# Fitting a nanobody to a DUF2795 protein

A lysine projects from a helix of our target, a bacterial DUF2795 domain-containing protein, bringing positive charge to a site that also holds several acidic residues. What should a nanobody offer such a surface?

Target sequence: MTRGVGGHSPANITQHLKGIDFPAKKDDLIQRAKNNNAGQDVLEVIESLPEVDYGNMADVMKAYGEADQAGRK

Starting nanobody: QVQLQESGGGLVQAGGSLRLSCAASGSLDGLISMGWYRQAPGKEREFVAAIRSGGFTIYRDSVKGRFTISRDNAKNTVYLQMNSLKPEDTAVYYCAADFRRGGRYRRYWGQGTQVTVSS

The two are predicted to dock like this:
Amino acid sequence: MTRGVGGHSPANITQHLKGIDFPAKKDDLIQRAKNNNAGQDVLEVIESLPEVDYGNMADVMKAYGEADQAGRK
Amino acid sequence: QVQLQESGGGLVQAGGSLRLSCAASGSLDGLISMGWYRQAPGKEREFVAAIRSGGFTIYRDSVKGRFTISRDNAKNTVYLQMNSLKPEDTAVYYCAADFRRGGRYRRYWGQGTQVTVSS
């Protein structure tokens, strides 16, 4: 099984935020993800995001990409 | 290190109420949230409720309106008031505390407390 290779986690973040209303704070991301049955791995990633206002999904994904790069070091 | 001690579980008839407590001790620097998960026999552990450091509360949809999470900051204790209990609420309830320290995420679990709801 190749689950998780190349982007499984980023796709899961977008899926688990389905239906979210923007602008959104980190708390709103967490609430939506929990209600969309996000697992601990997804929640840990969202918890690592900055405490800022997110205007759209692109803002969330940019913050995720920066957090993912930091975690690789 | 963080230690979590749950209490308040027990046997209750359907429609009844219970209040769970989770006391946190140790270093609490970086605490993000405290909350509850539950695990029924043969099922995966699932989210129930959480309260974040700023006071924002989150509930699993199936318990919303029946369960209330609250926090006593002076005692570093969170409570889960469970009303209108149903047999499907039967599970071991685990306290969880999430921390961010030095840019790292860490979750601590309690030992669990049994809640049994009889019909």
């Amino acid at each position: 099984m190749t689950r998780g290779v190349g982007g499984h986690s980023p796709a899961n973040i977008t899926q688990h935020l389905k239906g979210i209303d923007f602008p959104a704070k980190k708390d709103d991301l967490i609430q939506r993800a929990k209600n969309n049955n996000a697992g601990q791995d997804v929640l840990e990633v969202i918890e690592s995001l900055p405490e800022v206002d997110y205007g759209n999904m692109a803002d969330v994904m940019k913050a995720y990409g920066e957090a993912d790069q930091a975690g690789r070091k | 290190q963080v230690q979590l001690q749950e209490s308040g579980g027990g046997l209750v008839q359907a429609g009844g109420s219970l209040r769970l407590s989770c006391a946190a001790s140790g270093s609490l620097d970086g605490l993000i949230s405290m909350g509850w998960y539950r695990q029924a026999p043969g099922k995966e552990r699932e989210f129930v409720a959480a309260i974040r450091s700023g006071g924002f509360t989150i509930y699993r949809d199936s318990v919303k309106g029946r369960f209330t999470i609250s926090r006593d900051n002076a005692k570093n204790t969170v409570y889960l008031q469970m009303n209108s209990l149903k047999p499907e609420d039967t599970a071991v309830y685990y306290c969880a505390a999430d921390f961010r320290r030095g840019g790292r995420y860490r979750r601590y679990w309690g030992q669990g407390t049994q809640v049994t709801v009889s019909s």

Every structure and outcome here is computed, and none comes from an assay. Each design mutates the template, the best binder so far, so mutated positions always belong to the nanobody. The starting template has no reliable pose on the target.

## Ile32Asn/Arg100His

What would you anticipate from Ile32Asn/Arg100His? A decline in predicted binding. The CDR1 loop gains polarity and CDR3 probably loses a charge, but neither design is placed firmly enough to explain the result.

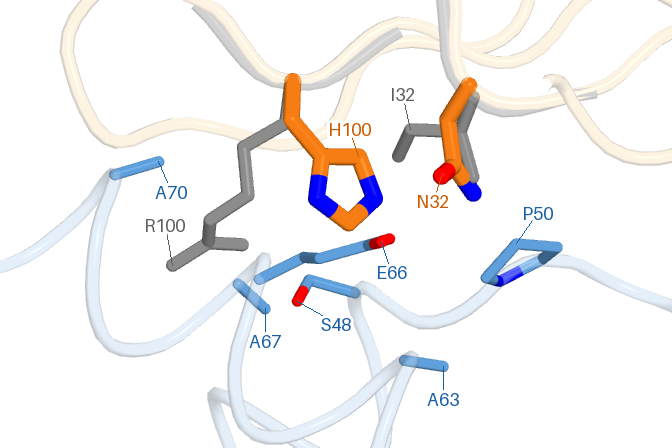
Ile32Asn/Arg100His near target Ser48, Pro50 and Glu66, with old side chains overlaid in gray, new ones orange and target residues blue. Each close-up shows one of several predicted models, with close polar atoms joined by dashes; only those that persist from model to model count as bonds in the text.

## Ile32Leu/Gly54Arg

Does Ile32Leu/Gly54Arg weaken the interaction? Yes, it is predicted to. One mutation reshapes a hydrophobic side chain, and the other adds bulk and charge to CDR2. With both poses uncertain, the cause stays open.

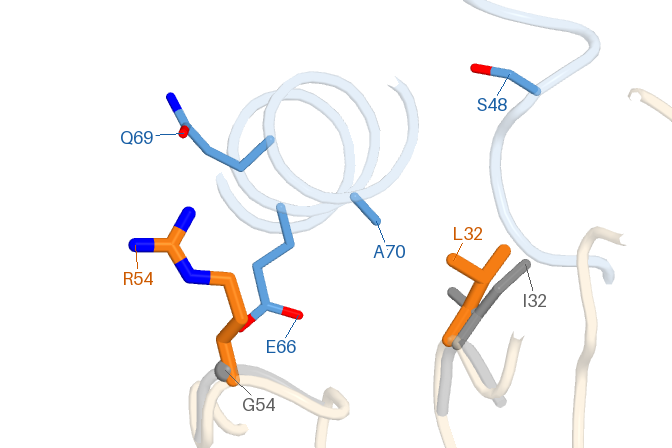
Ile32Leu/Gly54Arg with target Ser48, Glu66 and Gln69.

## Ile58Ser/Arg100Lys

Tighter or looser after Ile58Ser/Arg100Lys? Looser, by prediction. Serine removes hydrophobic surface, while lysine keeps the charge in a different shape. Again there are no dependable contacts to consult.

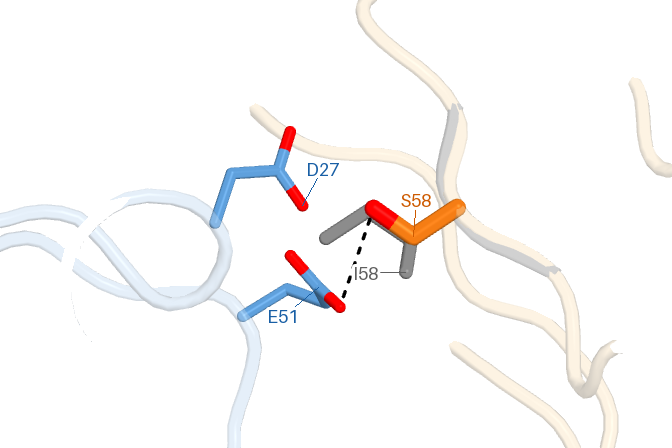
Ile58Ser with target Asp27 and Glu51.

## Asp98Glu/Tyr105Met

Does Asp98Glu/Tyr105Met reduce binding? No, predicted binding rises greatly, and this becomes the template. A credible pose now appears. Glu98 forms a salt bridge with target Lys34, despite lying near the like charge of target Glu47. Met105 rests against target Gln40, Leu43 and Glu44, with a backbone hydrogen bond to that glutamine.

Glutamate's extra carbon may help it reach the lysine, and flexible methionine may fit the helix better than a rigid ring. Because they arrive together, neither earns the credit alone.

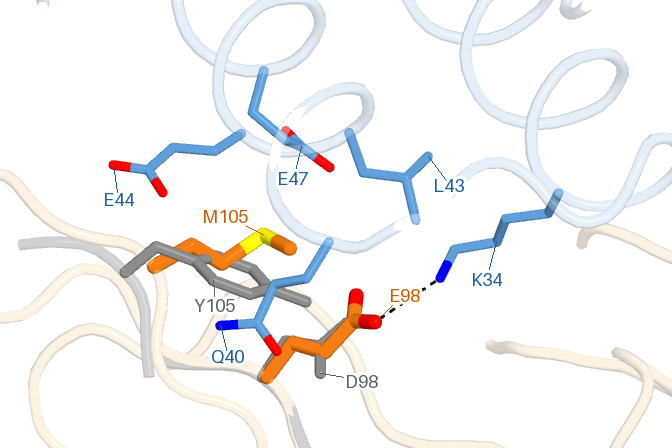
Asp98Glu/Tyr105Met with target Lys34, Gln40, Leu43, Glu44 and Glu47.

## Arg52Asn/Met105Lys

What would you expect of Arg52Asn/Met105Lys? A steep decline in computed binding. Arg52 forms salt bridges with target Asp27 and Glu47, which neutral asparagine cannot replace. Lysine brings charge to where Met105 meets target Leu43. Either could explain why the pose becomes uncertain.

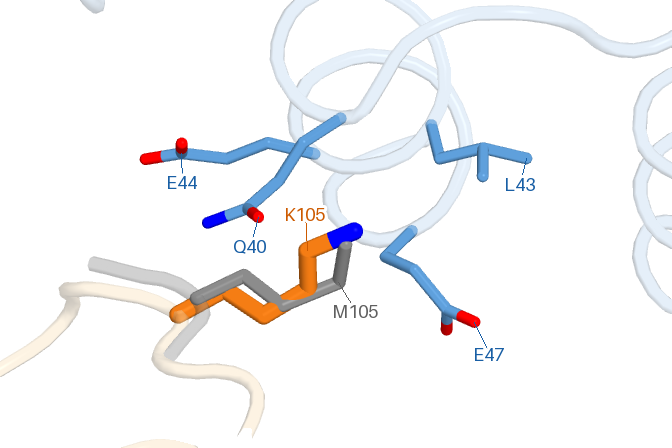
Met105Lys overlaid beside target Gln40, Leu43 and Glu44.

## Arg52Asn/Arg107Ile

Is the interaction weaker with Arg52Asn/Arg107Ile? Yes, far weaker in the model, with no trustworthy pose. Isoleucine removes a positive charge near target Lys34, but any relief seems outweighed by losing the salt bridges of Arg52.

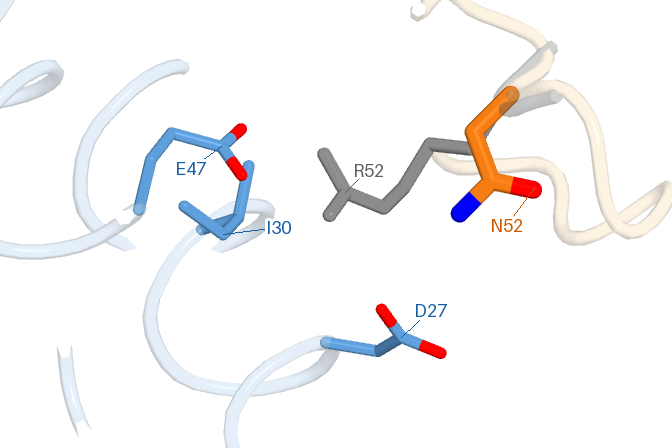
Arg52Asn overlaid beside target Asp27, Ile30 and Glu47.

## Ile32Val/Arg52Glu

Does Ile32Val/Arg52Glu tighten or loosen binding? It loosens predicted binding sharply, leaving the pose unresolved. Ile32 only grazes target Glu47, so suspicion falls on Glu52, which would put an acid beside two target acids.

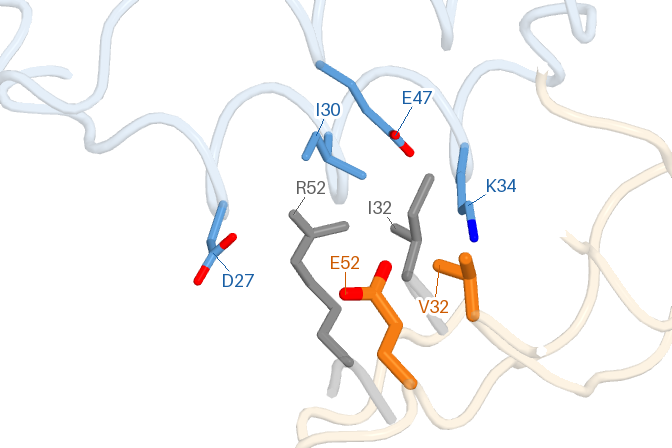
Ile32Val/Arg52Glu with target Asp27, Ile30, Lys34 and Glu47.

## Arg52Lys/Tyr59Lys

Does Arg52Lys/Tyr59Lys reduce binding? Yes, the predicted loss is large and the pose doubtful. Lysine stays positive but lacks arginine's broad, forked tip, which may be needed to span two acids. Tyr59, whose backbone hydrogen-bonds to target Asn35, also changes, so that remains an inference.

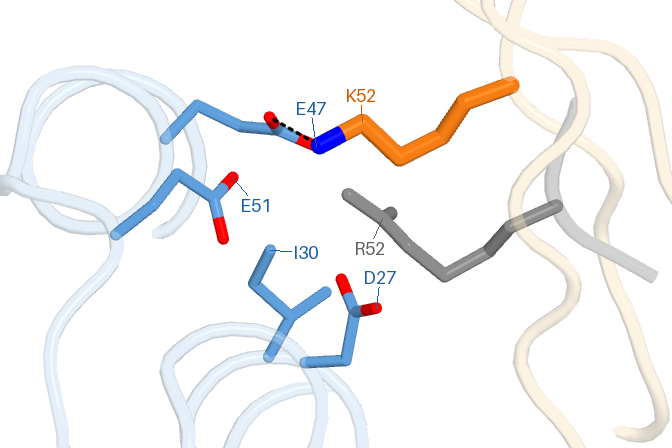
Arg52Lys with target Asp27, Glu47 and Glu51.

## Tyr59Asp/Arg104Ile

Suppose you try Tyr59Asp/Arg104Ile: what follows? A large decline in modelled binding, without a dependable pose. Arg104 lies against target Glu44 and pairs with its charge, which isoleucine cannot do. Asp59 could in principle keep a backbone bond, so its part is less clear.

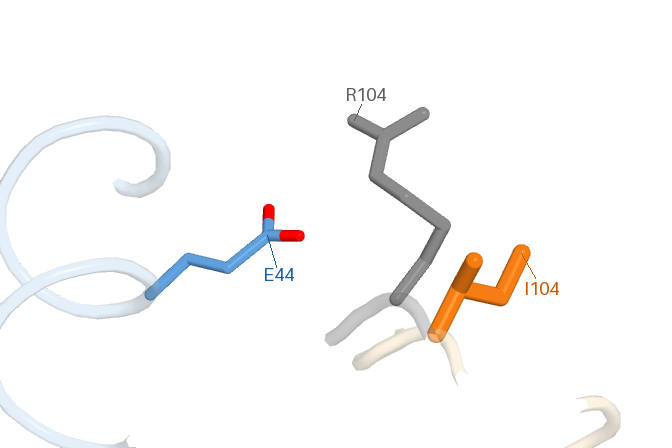
Arg104Ile overlaid beside target Glu44.

## Ile58Arg/Tyr59Leu

Does Ile58Arg/Tyr59Leu weaken the interaction? Yes, severely in the prediction, and the placement becomes unreliable. Ile58 sits against target Gln31, where a long, charged arginine may fit poorly. Losing the ring at position 59 may contribute too.

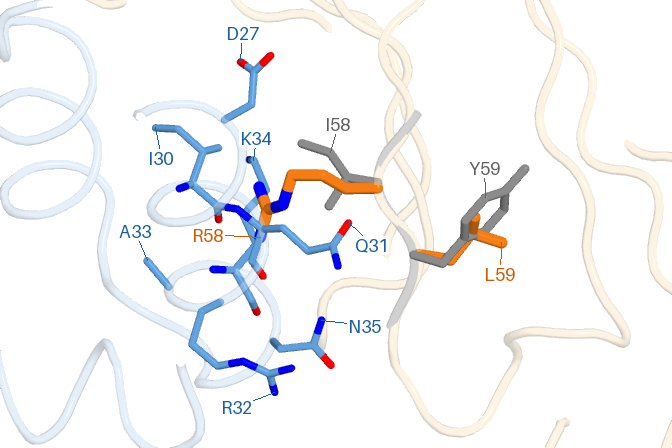
Ile58Arg/Tyr59Leu overlaid beside target Gln31, Lys34 and Asn35.

## Arg100Lys/Met105Asn

Tighter or looser with Arg100Lys/Met105Asn? Much looser, as computed, with no settled pose. Arg100 merely brushes target Glu44, Glu47 and Ser48. The likelier cost is at position 105, where short, polar asparagine is a poor substitute against target Leu43.

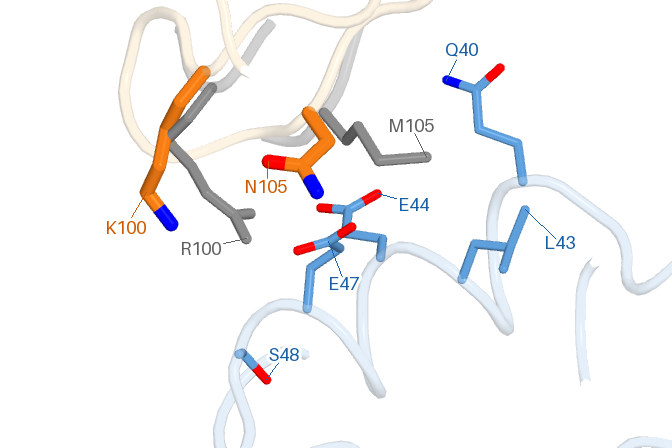
Arg100Lys/Met105Asn overlaid beside target Gln40, Leu43, Glu44 and Glu47.

## Tyr59Leu/Glu98Gln

Is binding reduced by Tyr59Leu/Glu98Gln? Yes, predicted binding falls heavily, and the pose is unclear. Glutamine resembles glutamate in shape but cannot form the salt bridge with target Lys34. That suggests charge matters, although Leu59 may share the blame.

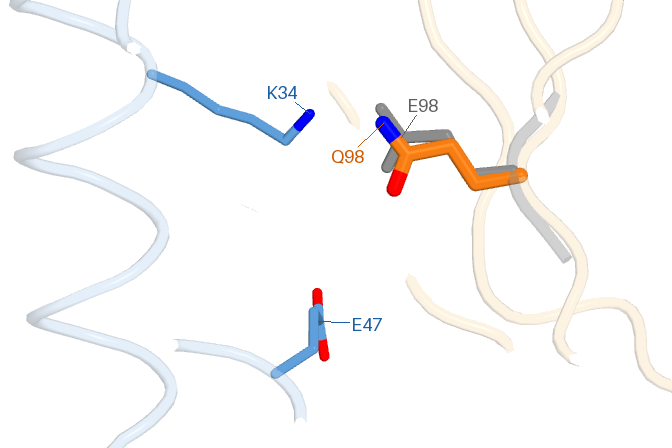
Glu98Gln overlaid beside target Lys34 and Glu47.

## Met105Gln/Arg106Tyr

What do you anticipate for Met105Gln/Arg106Tyr? A large predicted decline, with an uncertain pose. Arg106 has only glancing contact with target Gln40. Glutamine roughly matches methionine's length, so position 105 probably needs nonpolar character as well as reach.

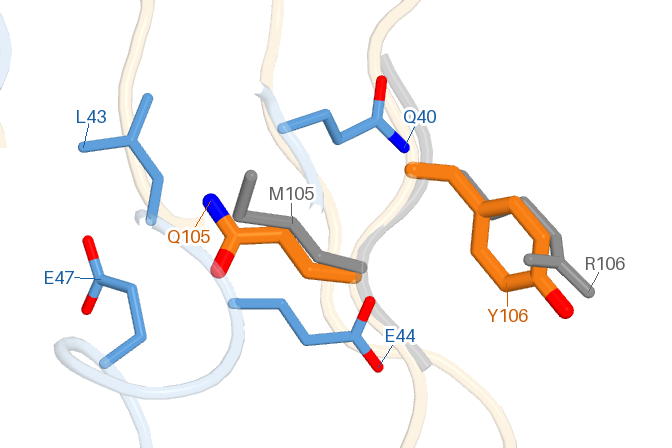
Met105Gln/Arg106Tyr overlaid beside target Gln40, Leu43 and Glu44.

## Glu98Tyr/Arg104Ser

Does Glu98Tyr/Arg104Ser weaken the interaction? Yes, the modelled interaction is far weaker and has no firm geometry. Both replacements are neutral, so the salt bridges to target Lys34 and Glu44 go at once, plausibly explaining the loss.

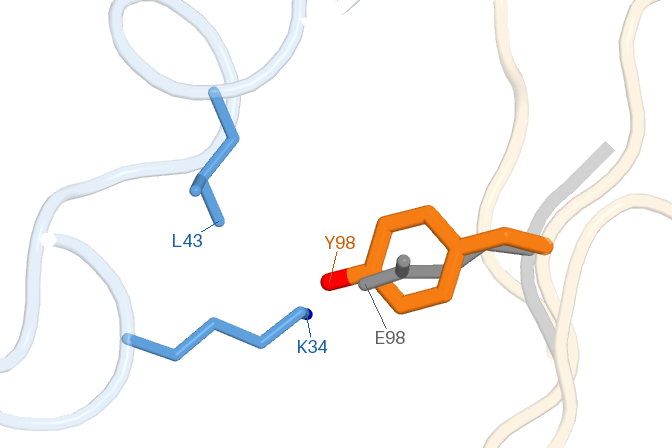
Glu98Tyr overlaid beside target Lys34 and Leu43.

## Ile32Thr/Arg104Ser

A tighter or looser hold after Ile32Thr/Arg104Ser? Far looser, by prediction, and the pose is in doubt. This time Glu98 remains. Since Ile32 hardly meets the target, the missing bridge from Arg104 to target Glu44 is the stronger suspect.

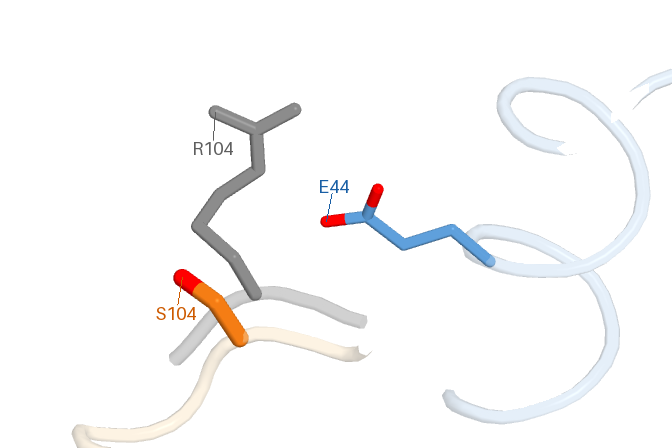
Arg104Ser overlaid beside target Glu44.

## Ile32Leu/Arg107Ile

Does Ile32Leu/Arg107Ile reduce binding? No, it increases predicted binding and becomes the template. Leu32 presses against target Glu47, which isoleucine only grazes, and binder Arg100 now settles against the same residue. Ile107 trades a likely repulsion from target Lys34 for packing against target Gln40.

Each mutation appears earlier in a losing pair, so a pair's result need not condemn both members. Their separate contributions remain unknown.

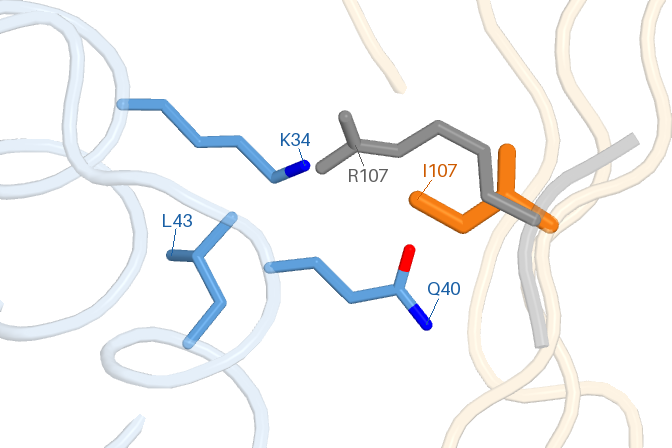
Arg107Ile with target Lys34, Gln40 and Leu43.

## Ile58Val/Ile107Gln

What would you expect from Ile58Val/Ile107Gln? A steep decline in predicted binding. In this template Ile58 contacts target Gln31 and Lys34, but the smaller valine reaches only Gln31. Gln107 still lies against target Gln40. Elsewhere, binder Tyr59 loses a backbone bond to target Gln31, and binder Arg100 loses its packing against target Glu47, suggesting a shift across the interface.

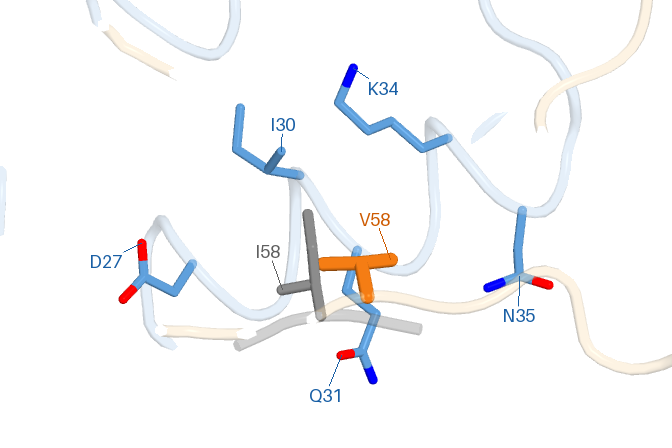
Ile58Val with target Gln31, Lys34 and Asn35.

## What the target asks of a binder

The best design in this series carries Ile32Leu/Asp98Glu/Tyr105Met/Arg107Ile. It ranks far above the start in predicted binding, though its interface is modelled with only moderate confidence.

Its sequence: QVQLQESGGGLVQAGGSLRLSCAASGSLDGLLSMGWYRQAPGKEREFVAAIRSGGFTIYRDSVKGRFTISRDNAKNTVYLQMNSLKPEDTAVYYCAAEFRRGGRMRIYWGQGTQVTVSS

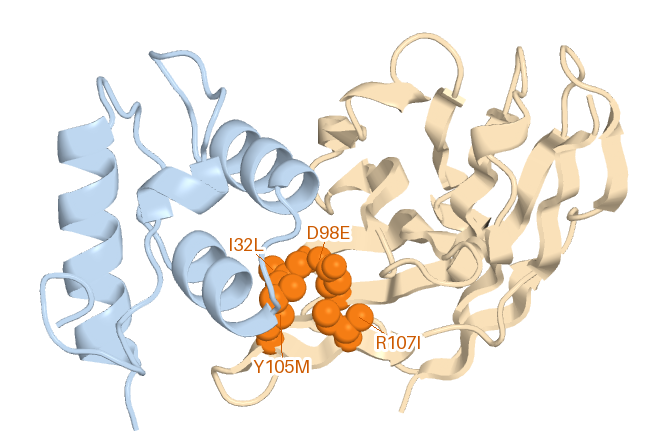
The whole complex, with the target pale blue, the binder pale orange and side chains that differ from the start as orange spheres.

The predictions favor surrounding target Lys34 with a salt bridge from binder Glu98, a hydrogen bond from binder Tyr37, and packing from binder Phe47 and Ile58. They favor arginines facing the acids, with binder Arg52 spanning target Asp27 and Glu47, and binder Arg104 meeting target Glu44.

Around these charges, they favor nonpolar side chains: Met105 against target Leu43, Leu32 against target Glu47, and Ile107 against target Gln40. Further support comes from binder Phe56 on target Asp27, binder Arg100 on target Glu47, binder Asp61 paired with target Arg32, and the backbone of binder Tyr59.

The predictions argue against neutralizing the salt bridges, replacing Arg52 even with lysine, making position 105 polar, or shrinking or charging Ile58. Because every design changes two residues, each preference remains an inference.